# Fitting a helical minibinder to an AMIN-like domain

A tryptophan, flanked by a threonine and a lysine on one strand, was the landmark of this site. The target was an AMIN-like domain-containing protein from Nocardiaceae, and the binder was a 64-residue minibinder that faced it with two helices. The structures and binding effects here, however plausible, were computed and never measured.

Target sequence: MRIGSPPPKAPPSLVVPGTETNAPLPIAEVTAVAIEHLDDRSRVTYHLSGTGTVTWKVEYVSEAIRGGDNHVVDVNGSSILQIDIMGATALQQFPPIETSGGTISSVETALVSGEIVQSFVGTAAGRPEFQATGMESPGQIVVDVFYAPA

Starting binder: GKIDEKEVDRELREFYAAYRRKGNKDPKQAIKMFTKRFAYHNNVKEEDVYKALKKVKLGRELMR

Folding the sequences together gives this model.
Amino acid sequence: MRIGSPPPKAPPSLVVPGTETNAPLPIAEVTAVAIEHLDDRSRVTYHLSGTGTVTWKVEYVSEAIRGGDNHVVDVNGSSILQIDIMGATALQQFPPIETSGGTISSVETALVSGEIVQSFVGTAAGRPEFQATGMESPGQIVVDVFYAPA
Amino acid sequence: GKIDEKEVDRELREFYAAYRRKGNKDPKQAIKMFTKRFAYHNNVKEEDVYKALKKVKLGRELMR
Repeated sequence: MRIGSPPPKAPPSLVVPGTETNAPLPIAEVTAVAIEHLDDRSRVTYHLSGTGTVTWKVEYVSEAIRGGDNHVVDVNGSSILQIDIMGATALQQFPPIETSGGTISSVETALVSGEIVQSFVGTAAGRPEFQATGMESPGQIVVDVFYAPA
Repeated sequence: GKIDEKEVDRELREFYAAYRRKGNKDPKQAIKMFTKRFAYHNNVKEEDVYKALKKVKLGRELMR
């Protein structure tokens, strides 16, 4: 290993030309949140930029409690999906999304800490089936919320 | 909660593959990142994740 320091730190203003240095840990950025209403599902997509590796968890919760300050988020929906995305930041605020005509009624997304983005998805029905998928090139986290079977 | 070593093994392999696909190749960085994220998502202590990593083959290889 030719690089001396493992932790990333702000680089010095001058570096010896041609010398490789430790790069800071790459971190992704959530750049947009989009909703689509499809025939058999509604879909929320978290668009990601950067070379950082993200991890996420999606689960139903009984109450939307924003991490960090623990305030209760008023999420419009019959049930609430919580999506925690770690390894990502957000450089902008995301307005609450209110929508109708699908399985998703609302989406509220915010930065909780320097590398955790948390989103709450309000569903139109009580605890519908969902699926979460990660994609690359471009980076995306896709959460599908399905209509109940016929 | 208690940590399932089979889950750690599977998730570490998936995480490291994704880490490598992004062009990264620092095993100690990967272990540090995975430990923190697994602990967060599963509401367990980082120390316990680290102990579980020593019990799975890829974890031992990356920590060497």

Each candidate was built on the current lead, meaning the best design so far, and compared with it.

## The Trp56 strand and its neighbours

The first candidate had methionine in place of Ala18, phenylalanine in place of Tyr40 and asparagine in place of His41. In the first helix, Ala18 had grazed the target's Thr53 and Glu136. In the second, Tyr40 had rested on the target's Asp84, Met86 and Ile116, while His41 had lain along Thr55, Trp56, Lys57 and Asp84, hydrogen bonding to Thr55 and Lys57. With these swaps, the binder was predicted to bind far less tightly. No reliable pose emerged, so no one swap could be blamed.

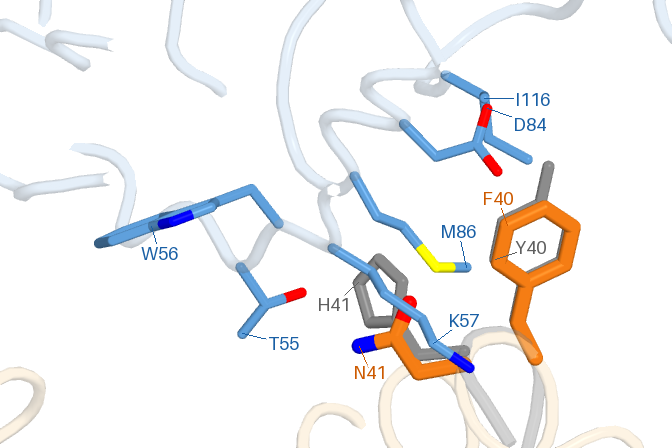
Asparagine in place of His41 and phenylalanine in place of Tyr40 near the target's Trp56 and Met86, with old side chains gray, new ones orange and target residues blue. Only one of the repeated predictions is pictured each time, with dashes for its possible hydrogen bonds; the discussion ignores those that don't recur across predictions.

Next came valine in place of Ala18, glutamine in place of Tyr19 and leucine in place of Lys36. The first two had only brushed the target, but Lys36, in the second helix, had leaned on the target's Met86 and formed a salt bridge with Glu115. Given these swaps, the binder was expected to bind much worse. Its placement became uncertain, and the missing charge was one suspect.

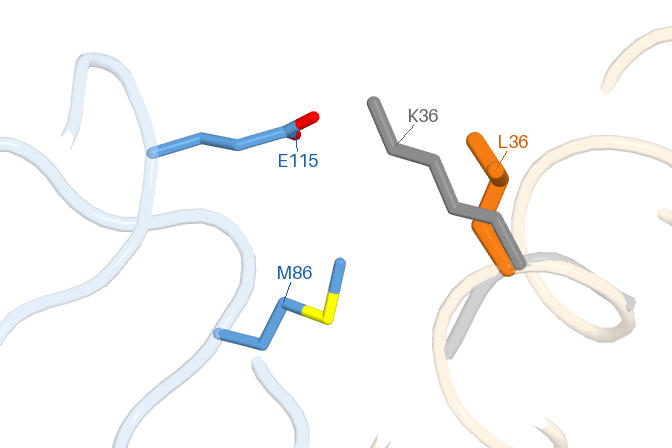
Leucine in place of Lys36, beside the target's Met86 and Glu115.

Another candidate combined asparagine in place of Lys22 with phenylalanine in place of His41. Lys22 had touched the target's Thr51 from the first helix, and His41 had lined the Trp56 strand. Against the starting design, the prediction was better binding, and this became the current lead. The binder shifted, bringing Asn22 against the target's Val15 and Gly52. Phe41 gave up the hydrogen bonds to Thr55 but kept the strand packing and reached Pro11 and Met86 too. The binder's Arg37 and Tyr40 gained hydrogen bonds to Thr55 and Asp84 respectively, while its Phe15 left Thr55. A nonpolar ring plausibly suited this broad patch, though the swaps shared the credit.

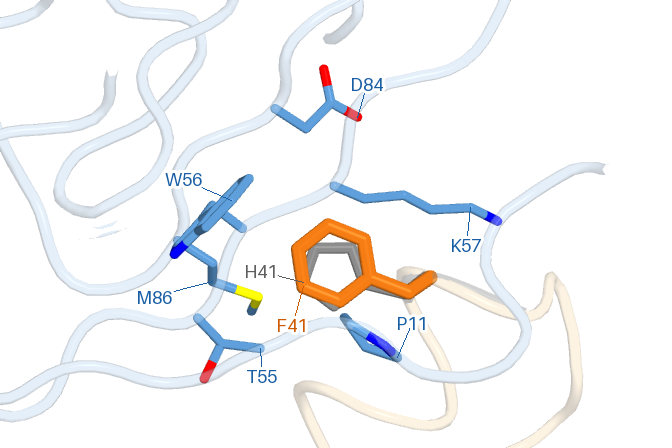
Phenylalanine in place of His41, among the target's Pro11, Thr55, Trp56, Lys57, Asp84 and Met86.

## Around Gly52 and Glu115

The following candidate carried arginine in place of Asn22, tyrosine in place of Lys36 and histidine in place of Arg37. Asn22 had met the target's Val15 and Gly52, and Lys36 had paired with Glu115. Its neighbour Arg37 had hydrogen bonded to the target's Thr55 and Thr53 backbone while touching Met86. What happened to predicted binding was a steep drop. There was no dependable pose to inspect, though the charge facing Glu115 was again gone.

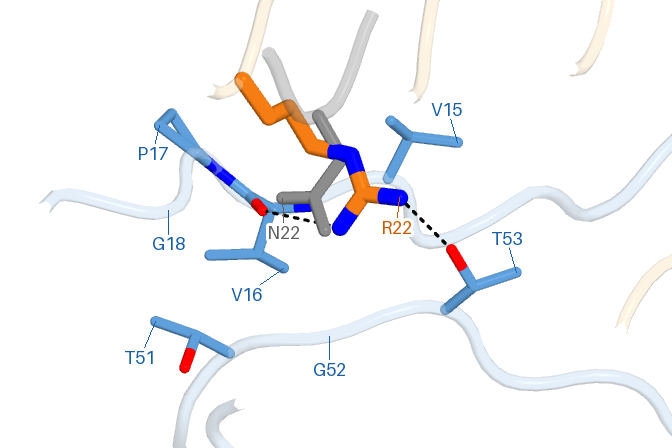
Arginine in place of Asn22, near the target's Val15, Thr51, Gly52 and Thr53.

A single swap put leucine in place of Asn22, which had sat against the target's Val15 and Gly52. Computed binding afterward was worse than that of the current lead. Leucine kept both neighbours and added Thr53, so the contacts did not explain the decline. Perhaps a small polar group suited this loop better.

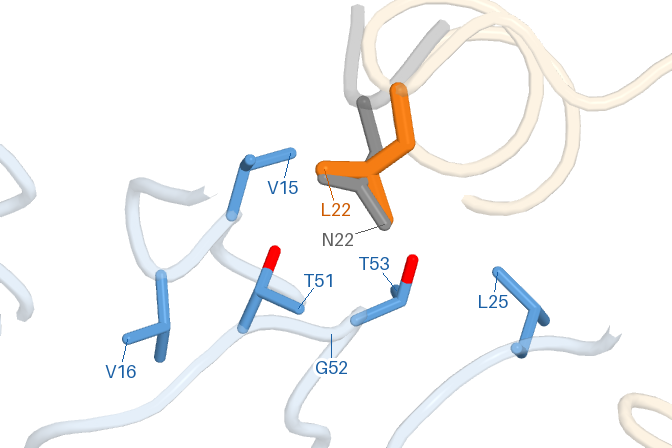
Leucine in place of Asn22, near the target's Val15, Gly52 and Thr53.

Leucine in place of Lys36 was then tried alone, at the position that had touched the target's Met86 and paired with Glu115. The binder bearing it was predicted to engage the target far less tightly than the current lead. It found no convincing pose. Leucine offered packing but no charge, which suggested that the salt bridge mattered and could have accounted for both earlier losses involving this position.

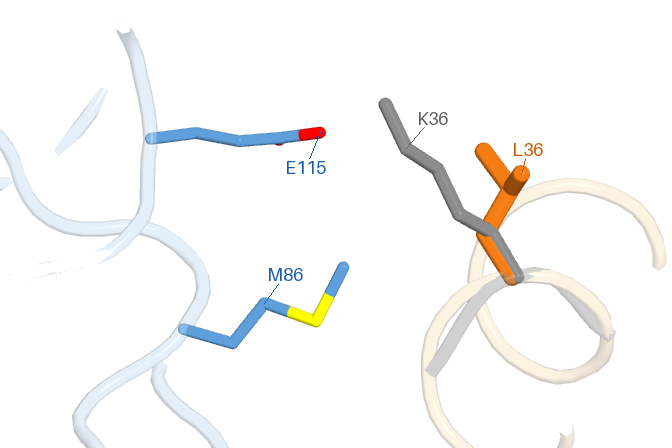
Leucine in place of Lys36, shown with the target's Met86 and Glu115.

## The Thr55 and Met86 surface

One candidate had isoleucine in place of Glu11, glutamine in place of Asn24 and methionine in place of Phe41. Glu11, in the first helix, had touched the target's Ala10. Asn24, in the loop between the helices, had skimmed the target's Thr53, and Phe41 had covered the Trp56 patch. With these swaps, the binder appeared in the model to bind less tightly. Ile11 still met Ala10, and Gln24 gained packing on Leu25 and a hydrogen bond to Thr53. However, Met41 missed Asp84, and the binder's Lys36 came off Met86. A flexible chain may have filled the patch less well than a ring, but that swap was not isolated.

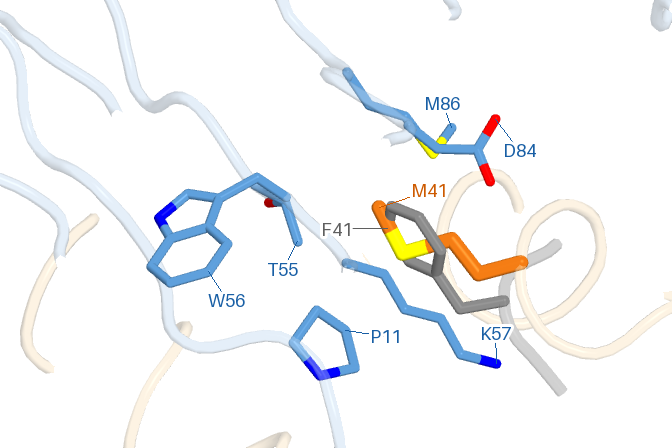
Methionine in place of Phe41, among the target's Pro11, Thr55, Trp56, Lys57, Asp84 and Met86.

Glutamine in place of Arg37 was paired with histidine in place of Phe41. Arg37 had hydrogen bonded to the target's Thr53 and Thr55, and Phe41 had spanned the surface from Pro11 to Met86. Given this pair, the binder was expected to bind much worse. No trustworthy pose resulted. Histidine had held a pose in the starting design, which cast some suspicion on the glutamine.

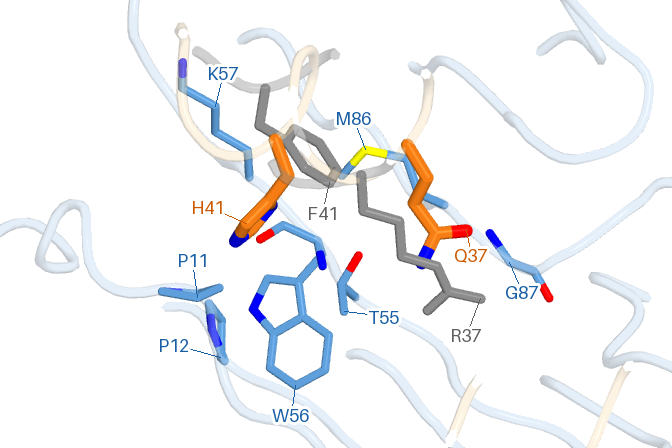
Histidine in place of Phe41 and glutamine in place of Arg37, near the target's Thr55, Trp56, Lys57 and Met86.

The next set was arginine in place of Glu11, leucine in place of Ala18 and glutamine in place of Arg37. These positions had touched, respectively, the target's Ala10, its Ser13, and the surface around Thr53, Thr55 and Met86. Relative to the current lead, the computed result was far worse, again without a settled pose. Both Gln37 candidates had now fared badly, as had every enlargement of Ala18, but always alongside other swaps.

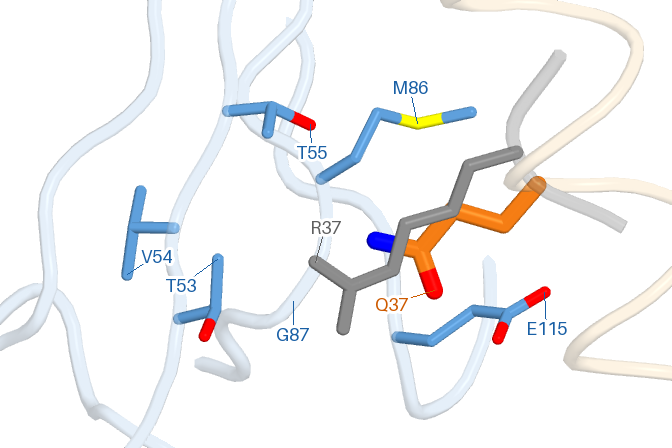
Glutamine in place of Arg37, near the target's Thr53, Thr55 and Met86.

Then came leucine in place of Glu5, serine in place of Ala17 and histidine in place of Arg37. Only Arg37 had held steady contacts, with the target's Thr53, Thr55 and Met86. Predicted binding went up, and all three swaps entered the current lead. Leu5 and Ser17 made no lasting contact. His37 lost the Thr53 bond, kept the Thr55 bond and packed on Val54, Thr55 and Met86. As the pose moved, the binder's Glu11 reached Met1, Phe15 regained Thr55 and Asn22 traded Gly52 for a hydrogen bond to Ser5, while Phe41 lost its backbone bond to Lys57.

A compact ring able to both pack and hydrogen bond was the likeliest explanation, though indirect help from the other swaps remained possible. The earlier His37 candidate had perhaps suffered from its other swaps, especially the loss of Lys36.

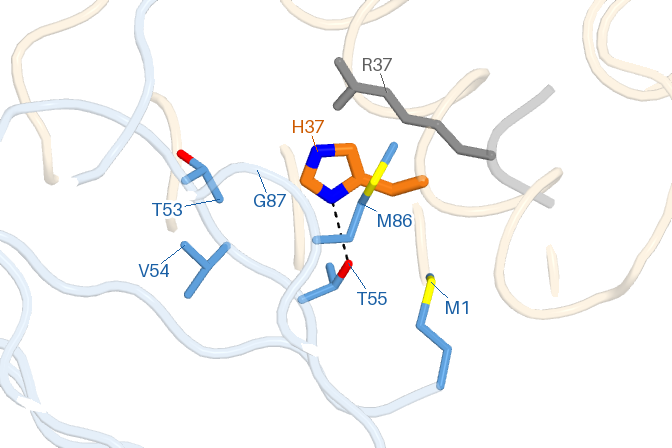
Histidine in place of Arg37, near the target's Val54, Thr55 and Met86.

## Leu25, Pro26 and the adjoining strand

In the binder's loop, histidine went in place of Asn24, which by then had been hydrogen bonding to the target's Thr51 backbone. Modelled binding after the swap was better than that of the current lead, so it was carried forward. His24 kept that bond, added one to the Thr51 side chain and packed on Pro26. Its ring apparently served both the polar threonine and the nonpolar proline.

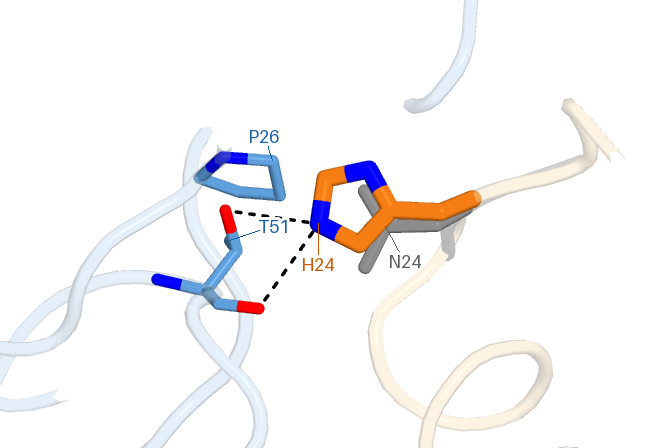
Histidine in place of Asn24, beside the target's Pro26 and Thr51.

Two swaps in the second helix put arginine in place of Lys32, which had rested on the target's Leu25, and tyrosine in place of Phe38, which had grazed Met1. The binder bearing them was predicted to engage the target about as tightly as the current lead, and they were not kept. Arg32 only skimmed Leu25 and Tyr38 had no steady partner, suggesting that these contacts were peripheral.

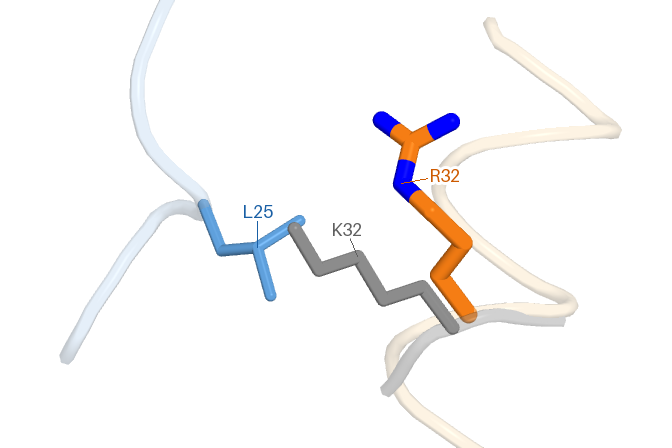
Arginine in place of Lys32, beside the target's Leu25.

Lysine was tried in place of Phe41, whose ring had covered the target's Met1, Thr55, Trp56, Lys57, Asp84 and Met86. With this swap, the binder was computed to bind far less tightly. The packing vanished, and Lys41 lay near the target's Lys57. The pose shifted, pulling the binder's Phe15 off Thr55 and costing Asn22 and His24 contacts with Thr51. Lost nonpolar surface and repulsion between like charges probably both contributed.

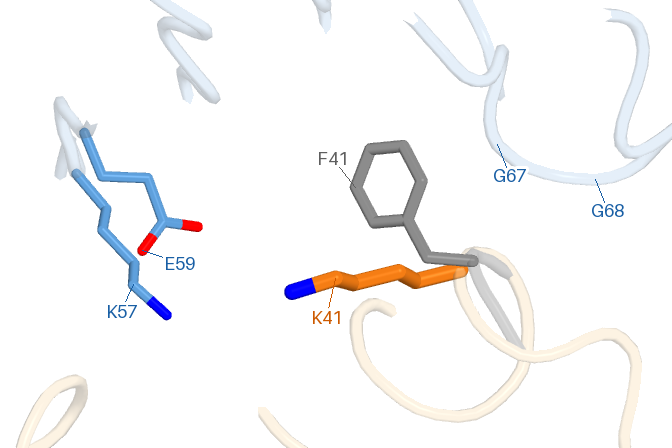
Lysine in place of Phe41, near the target's Lys57, Glu59, Gly67 and Gly68.

Another single swap put threonine in place of His24, which had bridged the target's Pro26 and Thr51. Given threonine, the binder was expected to bind worse. Thr24 made no stable contact and was probably too short to reach. The binder's Asn22 exchanged packing on Thr51 for a bond to the Gly52 backbone, and its Gln29 left Leu25.

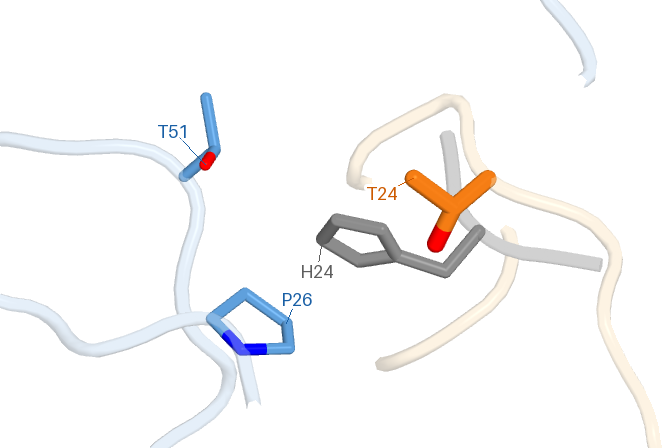
Threonine in place of His24, near the target's Pro26 and Thr51.

A further candidate had tyrosine in place of Glu11, asparagine in place of Gly23 and leucine in place of Phe34. Glu11 had packed on the target's Met1. Phe34, in the second helix, had just brushed it, and Gly23, in the loop, had lacked a steady partner. Compared with the current lead, predicted binding was worse. Tyr11 moved to Thr55, packing and hydrogen bonding there, while the other two held no contact. The contacts gave no clear cause, and losing the loop glycine or the bulk of Phe34 might have unsettled the binder itself.

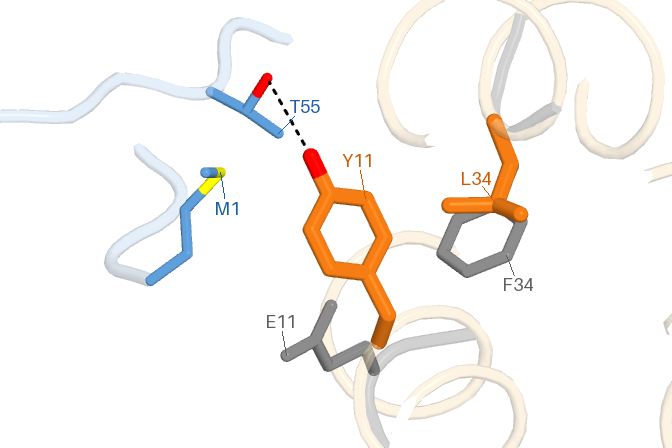
Tyrosine in place of Glu11 and leucine in place of Phe34, near the target's Met1 and Thr55.

Isoleucine was also tried in place of Met33, which had reached from the second helix to the target's Leu25 and Pro26. Computed binding fell sharply. Ile33 barely met Leu25, the pose moved, and the binder's His24 lost a hydrogen bond to Thr51. The shorter, branched side chain probably lacked methionine's reach.

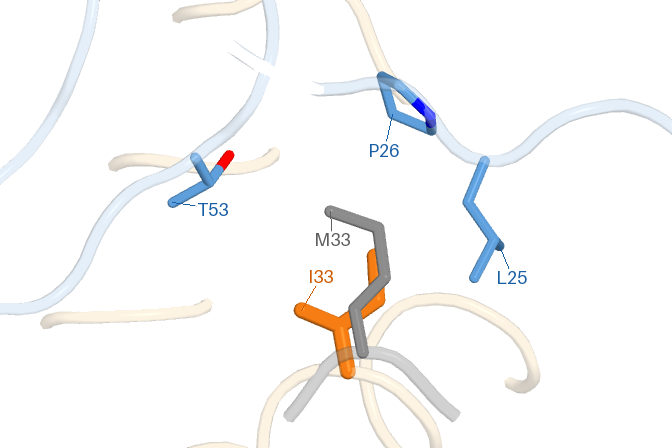
Isoleucine in place of Met33, near the target's Leu25, Pro26 and Thr53.

## The whole interface

The best design was the candidate that introduced His24, and it also carried Leu5, Ser17, Asn22, His37 and Phe41. It had a confidently modelled interface and was predicted to bind far better than the start.

Its sequence: GKIDLKEVDRELREFYSAYRRNGHKDPKQAIKMFTKHFAYFNNVKEEDVYKALKKVKLGRELMR

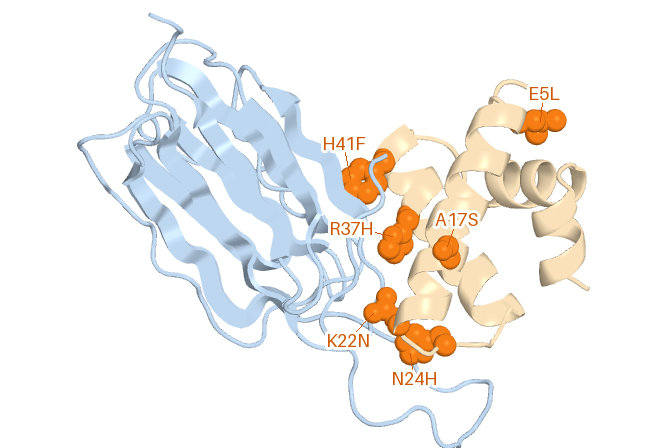
The final complex, with the target pale blue, the binder pale orange and side chains that differ from the start as orange spheres.

The predictions favored a nonpolar ring at binder position 41 over the target's Trp56 strand, a positive charge at 36 facing Glu115, and a long, flexible nonpolar chain at 33 against Leu25 and Pro26. They favored histidine at 24, between the target's Pro26 and Thr51, and, less certainly, at 37, on Thr55 and Met86. Asparagine did better than leucine at 22. The binder's Phe15 on Thr53 and Thr55, Arg21 paired with Glu136, and Tyr40 on Asp84, Met86 and Ile116 completed the main interface, though none was tested alone.

The predictions argued against lysine at binder position 41, leucine at 36, and short, branched residues at 24 or 33. Glutamine at 37 and larger residues at 18 also looked risky, but only on the evidence of combined swaps.